# Substitutions in a nanobody against a Clan AA aspartic protease

The target is a Clan AA aspartic protease from a Chloroflexota bacterium, or possibly one domain of it.

Target sequence: MEGVVGSDLEAGFALTLCGPSGIIREVDVIVDTGFSGYLTNPPGLASALALPQQGIGESLLAYGRITHFPYFAGGVMWDDHYLAIEIDAAETTPLVGMRLLHGYRLCADVYDGGRLTIERLP

Starting nanobody (the binder), numbered sequentially along the chain: EVQLVESGGGLVQAGGSLRLFCAASGFTFSSYHMAWLRQAPGKRREWVALISKKGGTGYADSVKDRFTISRDNAKNTVSLQMNSLKPEDTAIYFCARVGKGDGLLWGQGTQVTVSS

Predicted starting complex, target first:
């Protein structure tokens, strides 16, 4: 999979998301190696995809503070394969986390217009 | 103008097979993911099968291992092979183009009716 580093130095690519009710959208996502889950969606995107909520998750923040967030069931076309995943609510641009990147080599040329590649490890 | 025209629907007995076709025109077909959706009477439209621009596939759990989506970029067509059909598969089936932020664009649909 390939993407680009933008002028704000975020590494991004396009990802196809699927809701169980038949809504399918291609969205721009940002790689976040500090996020250990699969994918985040802002609440507006989760609603637009009609994602069913599966529960409430917990995350440990700095200084021992815990935050809670709803998470949803959804699907993604990842590296040309469909995957059913958990999608966490977050008030940010959609983030791709380390759980989706598991088994992949992530390379980014960190400058404006730099190349992002995500390749399956042997 | 963008057009998607579905065909191949009809009446079939349970356990039977049917192949749907979608002819696409008015856009660079090889640049888009394509999908099949269906809508049964009184139900919401639901996702059935997805095929990426590179040929990777995904299926809804209800049709997995019974349905096969395929595409022919030379002919600008998407096909859905439906095997082991059940009465629950009765619906209008739509071919759809996955938008780059515009959402789905779909055709008029083709009726599939599975009798028990």
């Amino acid at each position: 999979m390939e993407g680009v580093v933008g002028s704000d130095l975020e590494a991004g690519f396009a990802l196809t998301l699927c809701g169980p009710s038949g809504i399918i959208r291609e969205v721009d996502v940002i790689v976040d190696t500090g996020f250990s889950g699969y994918l985040t969606n802002p609440p507006g995107l989760a609603s637009a995809l009609a994602l069913p909520q599966q529960g409430i998750g917990e995350s440990l923040l700095a200084y021992g503070r815990i935050t809670h967030f709803p998470y949803f069931a959804g699907g993604v076309m990842w590296d040309d394969h469909y995957l059913a995943i958990e999608i966490d609510a977050a008030e940010t641009t959609p983030l791709v986390g380390m759980r989706l990147l598991h088994g992949y080599r992530l390379c980014a040329d960190v400058y404006d217009g730099g190349r992002l590649t995500i390749e399956r490890l042997p | 103008e963008v057009q998607l025209v579905e065909s191949g629907g009809g009446l079939v007995q349970a356990g039977g097979s049917l192949r749907l076709f979608c002819a696409a025109s008015g856009f660079t077909f090889s640049s888009y993911h394509m999908a099949w959706l269906r809508q049964a009477p009184g139900k919401r439209r639901e996702w059935v099968a997805l095929i990426s621009k590179k040929g990777g596939t995904g299926y809804a759990d209800s049709v997995k291992d019974r349905f096969t989506i395929s595409r022919d970029n030379a002919k600008n067509t998407v096909s859905l092979q439906m095997n082991s059909l059940k009465p629950e598969d009765t619906a209008i089936y739509f071919c759809a183009r996955v938008g780059k932020g515009d959402g789905l664009l779909w055709g008029q649909g083709t009726q599939v009716t599975v009798s028990s």

All structures here are computed, and every statement about binding is a prediction drawn from a modelled interface, not a measurement.

## Trial 1: G56S

Predicted engagement of the target wanes with G56S, compared with the parent (the best design so far, here the starting nanobody). The binder's G56, in CDR2, only grazes target residues M77 and D80. With serine there, the model finds no reliable binding arrangement. Glycine may supply a close fit or a backbone shape that even a small side chain disturbs. The parent stays.

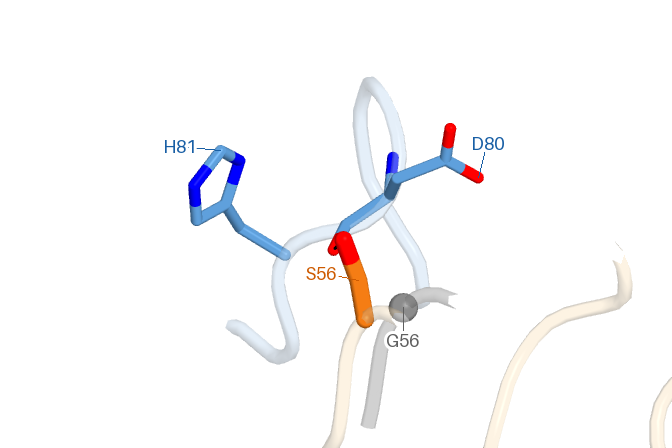
G56S near target D80 and H81, with the old side chain in gray, the new one in orange and target residues in blue. Only one of the repeated predictions is pictured each time, with dashes for its possible hydrogen bonds; the text counts only contacts that most of the models share.

## Trial 2: A35W + K54N

A35W + K54N is computed to bind much more weakly than the parent. The binder's A35, in CDR1, lies just within reach of target I24, while K54 in CDR2 rests against target D80. The variant cannot be placed on the target with confidence. Tryptophan could crowd a space sized for alanine, but the paired substitutions prevent a firm attribution. Neither is kept.

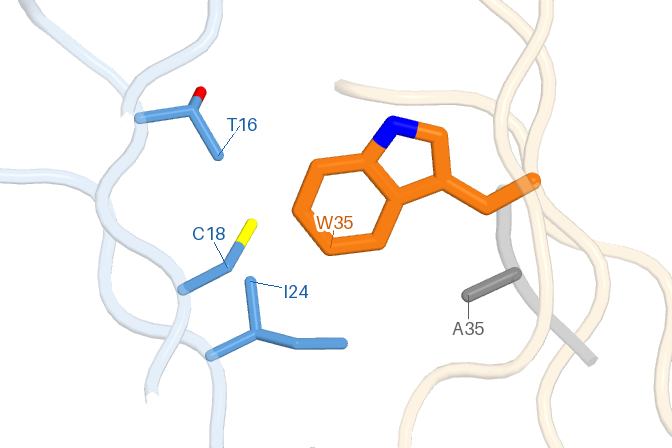
A35W with target T16, C18 and I24.

## Trial 3: H33N

Introduced into the parent, H33N tightens predicted binding. In CDR1, histidine both leans on target T16 and hydrogen bonds to it, whereas the smaller asparagine keeps only the hydrogen bond.

Elsewhere, framework residue W47 and CDR3 residue G99 gain main-chain hydrogen bonds with the backbones of target G22 and E26, respectively. The binder's K100 also settles against E26, while its L37 leaves G22. Removing the ring plausibly lets the binder seat itself against the target's strand backbone. H33N is carried forward.

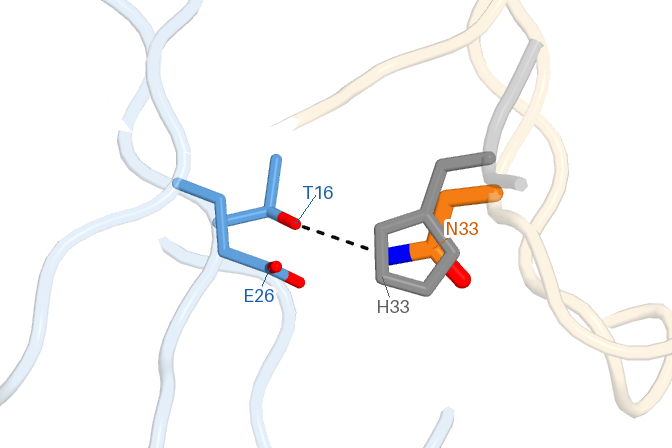
H33N with target T16 and E26.

## Trial 4: L50V + K53P

L50V + K53P yields a binder predicted to grip the target far more firmly than the parent. Both sites are in CDR2. Leucine at 50 contacts target T16 and M77, while valine contacts I24 and M77, a nonpolar pair suited to a compact hydrocarbon side chain. K53 has no lasting contact, and proline just brushes target D80.

The binder's W47 gains contact with target I23, and its V98 with R25. In exchange, binder S52 leaves M77, G101 loses a backbone hydrogen bond with E26, and D102 loses a salt bridge with R25. Better nonpolar fit or a loop stiffened by proline could outweigh these losses, but the contributions cannot be separated. Both substitutions enter the parent.

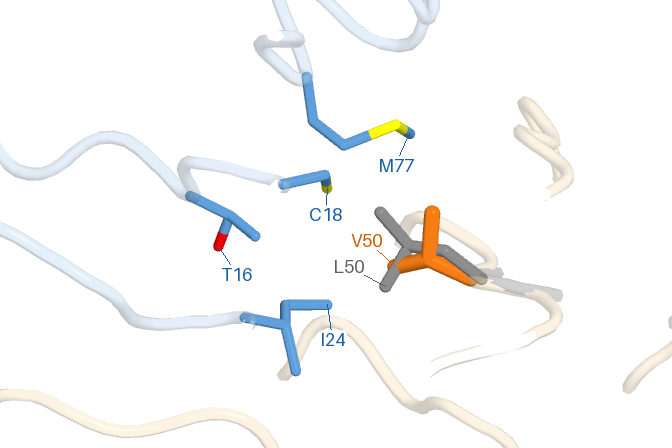
L50V with target T16, C18, I24 and M77.

## Trial 5: L104S

In the L104S variant, the binder's predicted hold on the target is essentially unchanged. The CDR3 leucine lies against target I24, which serine scarcely reaches. Giving up this hydrophobic contact has little apparent cost, perhaps because other binder residues, including V50, also cover I24. The parent retains leucine.

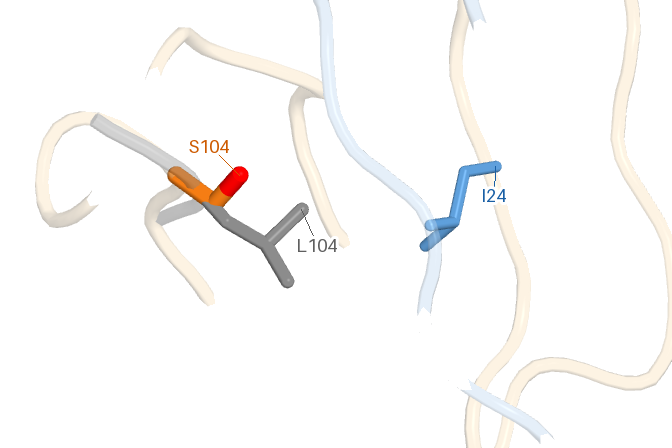
L104S beside target I24.

## Trial 6: G56L + G58D + L104F

The G56L + G58D + L104F variant is expected to bind much less tightly than the parent. In CDR2, G56 skims target M77 and D80, and G58 skims Y82; in CDR3, L104 meets I24. All three side chains grow, and no dependable model of the complex results. Trial 1 makes position 56 a suspect, but the aspartate or phenylalanine could also contribute. The set is dropped.

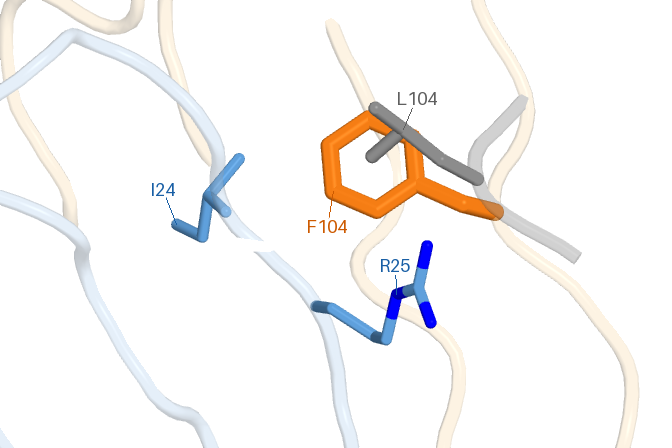
L104F with target I24 and R25, the variant being laid onto the earlier design's pose.

## Trial 7: S52G

Predicted engagement of the target intensifies with S52G. The CDR2 serine touches and hydrogen bonds to D80, in a target loop, whereas glycine makes only glancing contact with D80 and M77. The main chain of binder residues K54, G55 and G56 now forms hydrogen bonds to D80.

Backbone NH groups in a turn are good partners for a carboxylate. Removing the serine side chain seems to let the loop cradle the aspartate, repaying the lost bond. S52G joins the parent.

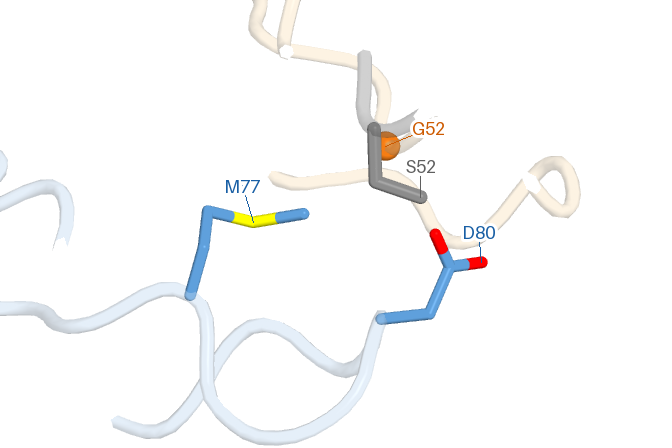
S52G with target M77 and D80.

## Trial 8: V50I + I51L + G58A

Much weaker binding is computed for V50I + I51L + G58A, all in CDR2. Isoleucine at 50 keeps valine's contacts with target I24 and M77 and adds C18. Leucine at 51 loses a faint contact with M77, and alanine at 58 presses on target Y82, which glycine only skims. The binder's K54 gains a salt bridge with target D79, but its W47 loses contact with I23.

The added bulk at 50 or 58 may displace W47, although no single cause is isolated. New contacts evidently need not mean a better fit. The parent stays.

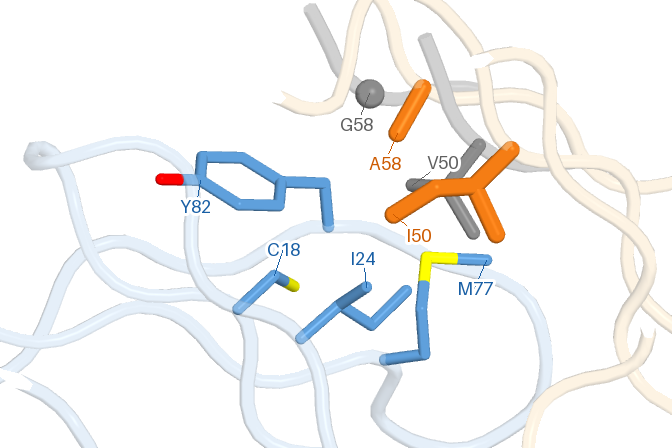
V50I and G58A with target C18, I24, M77 and Y82.

## Trial 9: I51V + K54R + G56S

Built into the parent's CDR2, I51V + K54R + G56S greatly loosens predicted binding. Position 51 remains in marginal contact with target M77. Arginine at 54 forms salt bridges with target D79 and D80, but lacks lysine's main-chain hydrogen bond to D80. Serine at 56 likewise touches D80 without the main-chain bond that glycine makes.

The loop's backbone grip on D80 thus appears worth more than the new charge pairs. G56S is also unfavorable alone in trial 1, though its share here is uncertain. None of the three is kept.

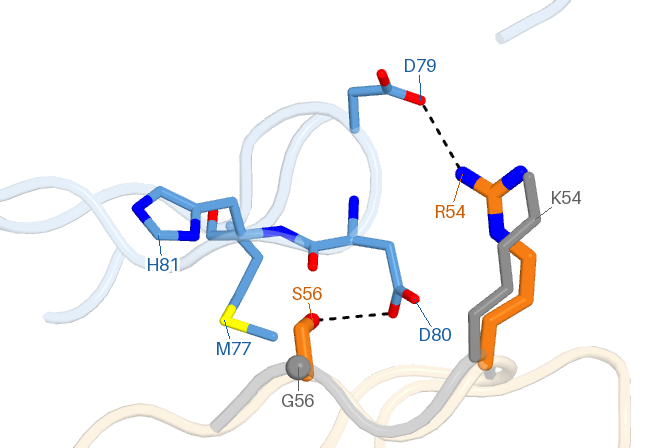
G56S and K54R with target M77, D79, D80 and H81.

## Trial 10: G58Q

G58Q gives a binder predicted to grip the target far less firmly than the parent. Glutamine extends from CDR2 onto target Y82, which glycine hardly reaches, and the binder's W47 loses its own contact with that tyrosine. A flexible polar side chain is probably a poor replacement for the broad tryptophan ring. Glycine, which is retained, seems useful here for the room it leaves.

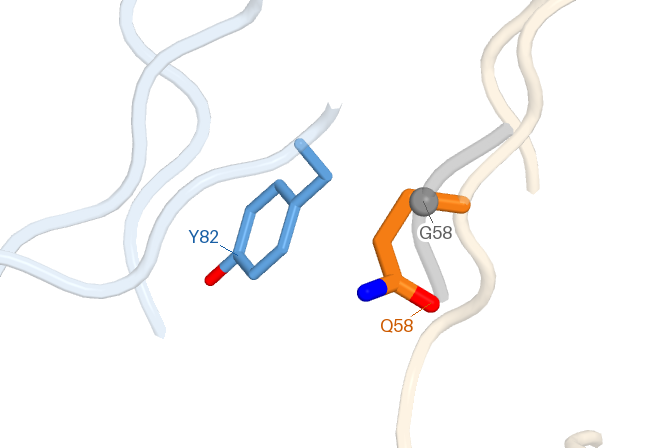
G58Q beside target Y82.

## Trial 11: G58F + K100V

With G58F + K100V, the binder's predicted hold on the target is much weaker. Phenylalanine puts a large ring where the CDR2 glycine skirts target Y82. Valine removes a CDR3 lysine that lies along target E26 and D28 and forms a salt bridge with D28. No trustworthy placement emerges for the variant, so crowding at 58 and loss of charge at 100 both remain possible explanations. The pair is discarded.

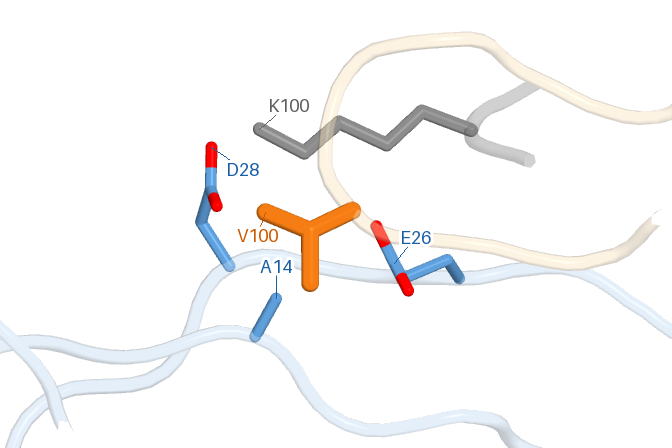
K100V with target A14, E26 and D28, the variant being laid onto the earlier design's pose.

## Trial 12: T57A + G101E + D102P

The T57A + G101E + D102P variant is expected to bind more tightly than the parent. At 57, in CDR2, threonine and alanine both just brush target Y82. At 102, in CDR3, neither aspartate nor proline holds a steady contact. The visible change is at 101, where glycine grazes target R25 and E26 but glutamate lies against R25.

An acidic side chain suits an arginine neighbor, although no salt bridge is seen, and proline may steady the loop. Credit belongs to the set, and all three are carried forward.

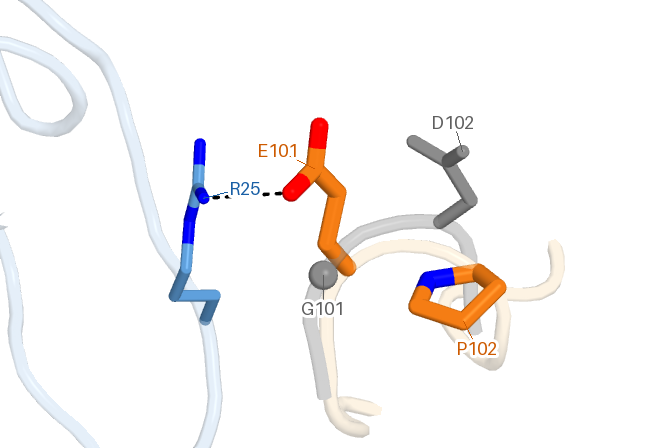
G101E and D102P near target R25.

## Trial 13: V98T

Predicted engagement of the target declines with V98T. The CDR3 valine sits against target T16, I24 and R25. Threonine, similar in shape but polar, stays against T16 and hydrogen bonds to T16 and E26, while giving up I24 and R25. The binder's V50 also shifts from I24 to C18, and its K100 loses the salt bridge with D28.

The new hydrogen bonds apparently fail to compensate for uncovering the hydrophobic I24 and disturbing nearby contacts. Valine stays.

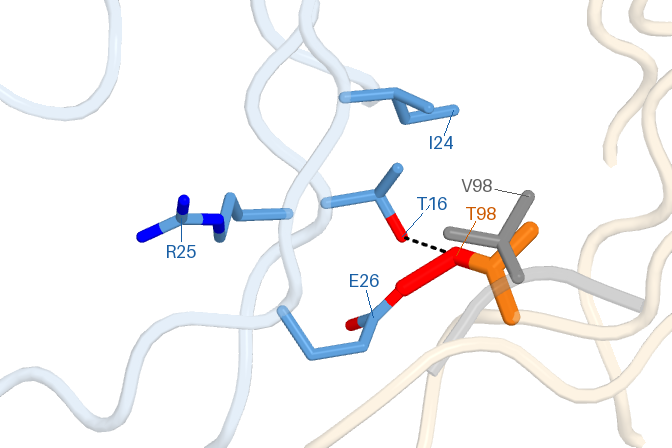
V98T with target T16, I24, R25 and E26.

## Trial 14: G55D

Computed binding is practically unaltered for G55D. Aspartate at this CDR2 position preserves glycine's main-chain hydrogen bond to target D80. Like charges might be expected to repel, so the new side chain presumably points away while the backbone does the work. The parent keeps glycine.

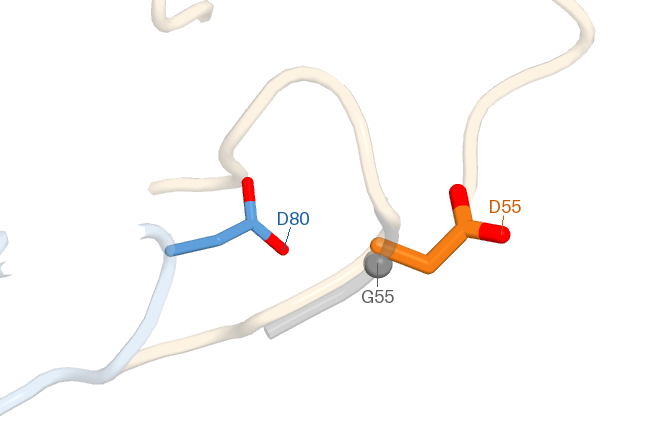
G55D near target D80.

## Trial 15: L104I

Placed in the parent, L104I leaves predicted binding about the same. In this parent the CDR3 leucine only grazes target I24, and isoleucine rests against R25 instead. Together with the serine result in trial 5, this suggests a peripheral position whose contacts matter little. The substitution is not adopted.

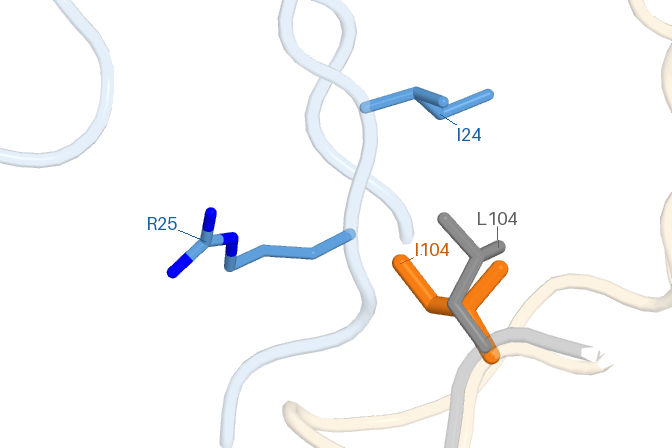
L104I with target I24 and R25.

## Trial 16: K54N

K54N produces a binder predicted to grip the target about as firmly as the parent. Like lysine, asparagine in this CDR2 position lies against target D80 and hydrogen bonds to it through the main chain. Positive charge therefore seems dispensable here. The result also points toward A35W as the liability in trial 2, although the parent has since changed. Lysine is retained.

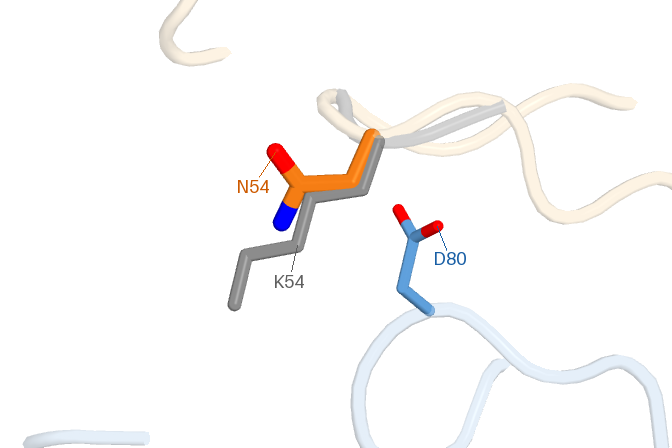
K54N beside target D80.

## Trial 17: V50L + E101G

In the V50L + E101G variant, the binder's predicted hold on the target is weaker. Both substitutions restore starting residues. Leucine in CDR2 spreads beyond target I24 and M77 to T16 and Y82, while the binder's V98 loses contact with I24. Glycine in CDR3 trades glutamate's contact with target R25 for a hydrogen bond between its backbone and that of E26.

The larger leucine may keep V98 from seating, or the R25 contact may be missed. Both readings agree with trials 4 and 12, and neither is isolated. The parent stays.

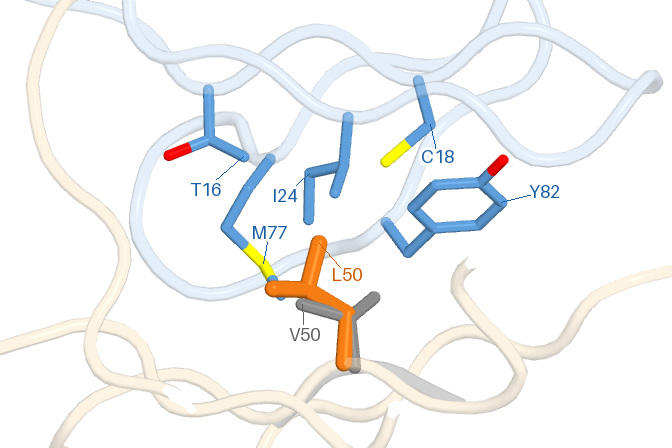
V50L with target T16, C18, I24, M77 and Y82.

## Trial 18: G58Q + E101Y

The G58Q + E101Y variant is predicted to bind far less tightly than the parent. As in trial 10, glutamine in CDR2 reaches target Y82 and the binder's W47 loses it. Tyrosine in CDR3 finds no steady partner, forfeiting glutamate's contact with target R25. G58Q alone causes a large predicted loss in an earlier parent, so the tyrosine's own effect is unclear. Neither is kept.

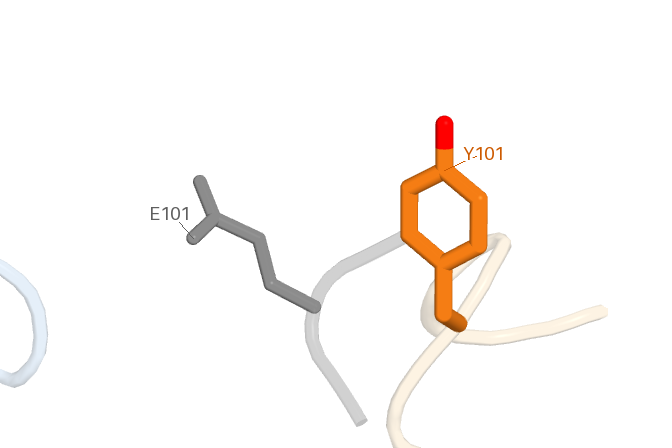
E101Y, with the old binder laid onto the new pose and no target residue close enough to be drawn.

## Trial 19: G52T + G58K + K100R

Predicted engagement of the target falls sharply with G52T + G58K + K100R. Threonine restores a CDR2 side chain near target M77 and D80, and lysine adds one near Y82. Arginine in CDR3 preserves the positive charge that pairs with target D28. The model cannot settle on a convincing complex. Trials 7 and 10 cast suspicion on the two glycine replacements, leaving K100R unresolved. The parent stays.

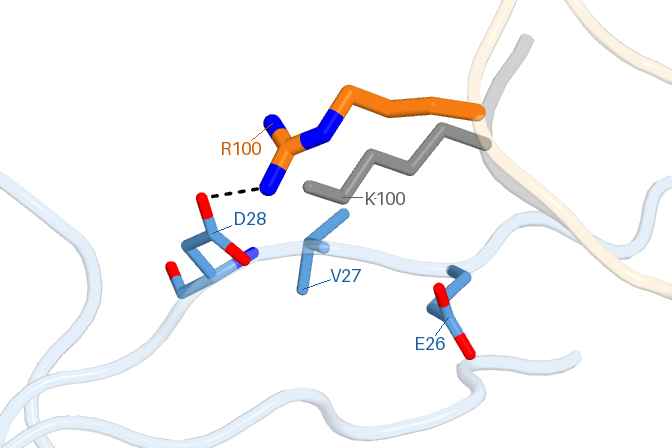
K100R with target E26, V27 and D28.

## The best design and what the target favors

The best design is the one from trial 12, carrying H33N + L50V + S52G + K53P + T57A + G101E + D102P. It is predicted to bind far more tightly than the starting nanobody, and its interface is modelled with confidence.

Final sequence: EVQLVESGGGLVQAGGSLRLFCAASGFTFSSYNMAWLRQAPGKRREWVAVIGPKGGAGYADSVKDRFTISRDNAKNTVSLQMNSLKPEDTAIYFCARVGKEPGLLWGQGTQVTVSS

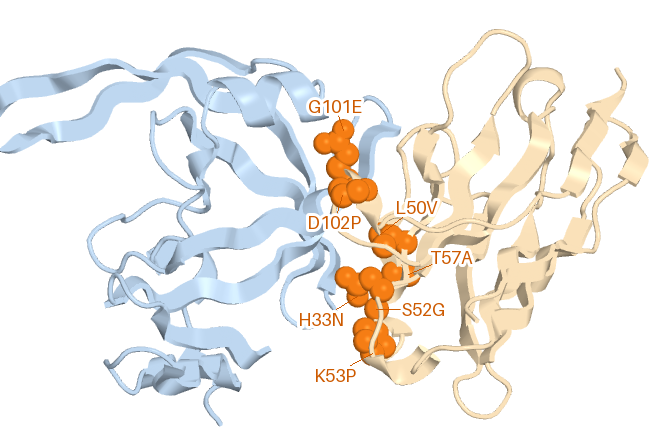
The whole final complex, with the target in pale blue, the binder in pale orange and side chains that differ from the start as orange spheres.

The predictions favor close nonpolar cover of the target's strands around I24. The binder's framework W47 spans target C18, G22, I23, I24 and Y82, and hydrogen bonds to the backbones of G19 and G22. Beside it, binder R44 bonds to the backbone of target S21, and E46 rests on G22. Compact hydrophobic side chains suit binder positions 50 and 98, with V50 on target I24 and M77, and V98 on T16, I24 and R25.

Around this center, the models favor a small polar residue, asparagine, at binder position 33 to bond with target T16. In CDR3, the backbone of G99 pairs with that of target E26, the positive K100 meets D28, and E101 lies against R25, although these side chains are never tested singly. Target D80 is best met by the main chain of binder residues 54 to 56, with glycine at 52 and 56.

The predictions tolerate asparagine at binder position 54, aspartate at 55, and serine or isoleucine at 104. They argue against side chains at 52, 56 and especially 58, against a polar residue at 98 and, less certainly, against extra bulk at 35 or 50. Above all, they disfavor a new contact that comes at the expense of W47's seat, the cover over I24 or the backbone grip on D80.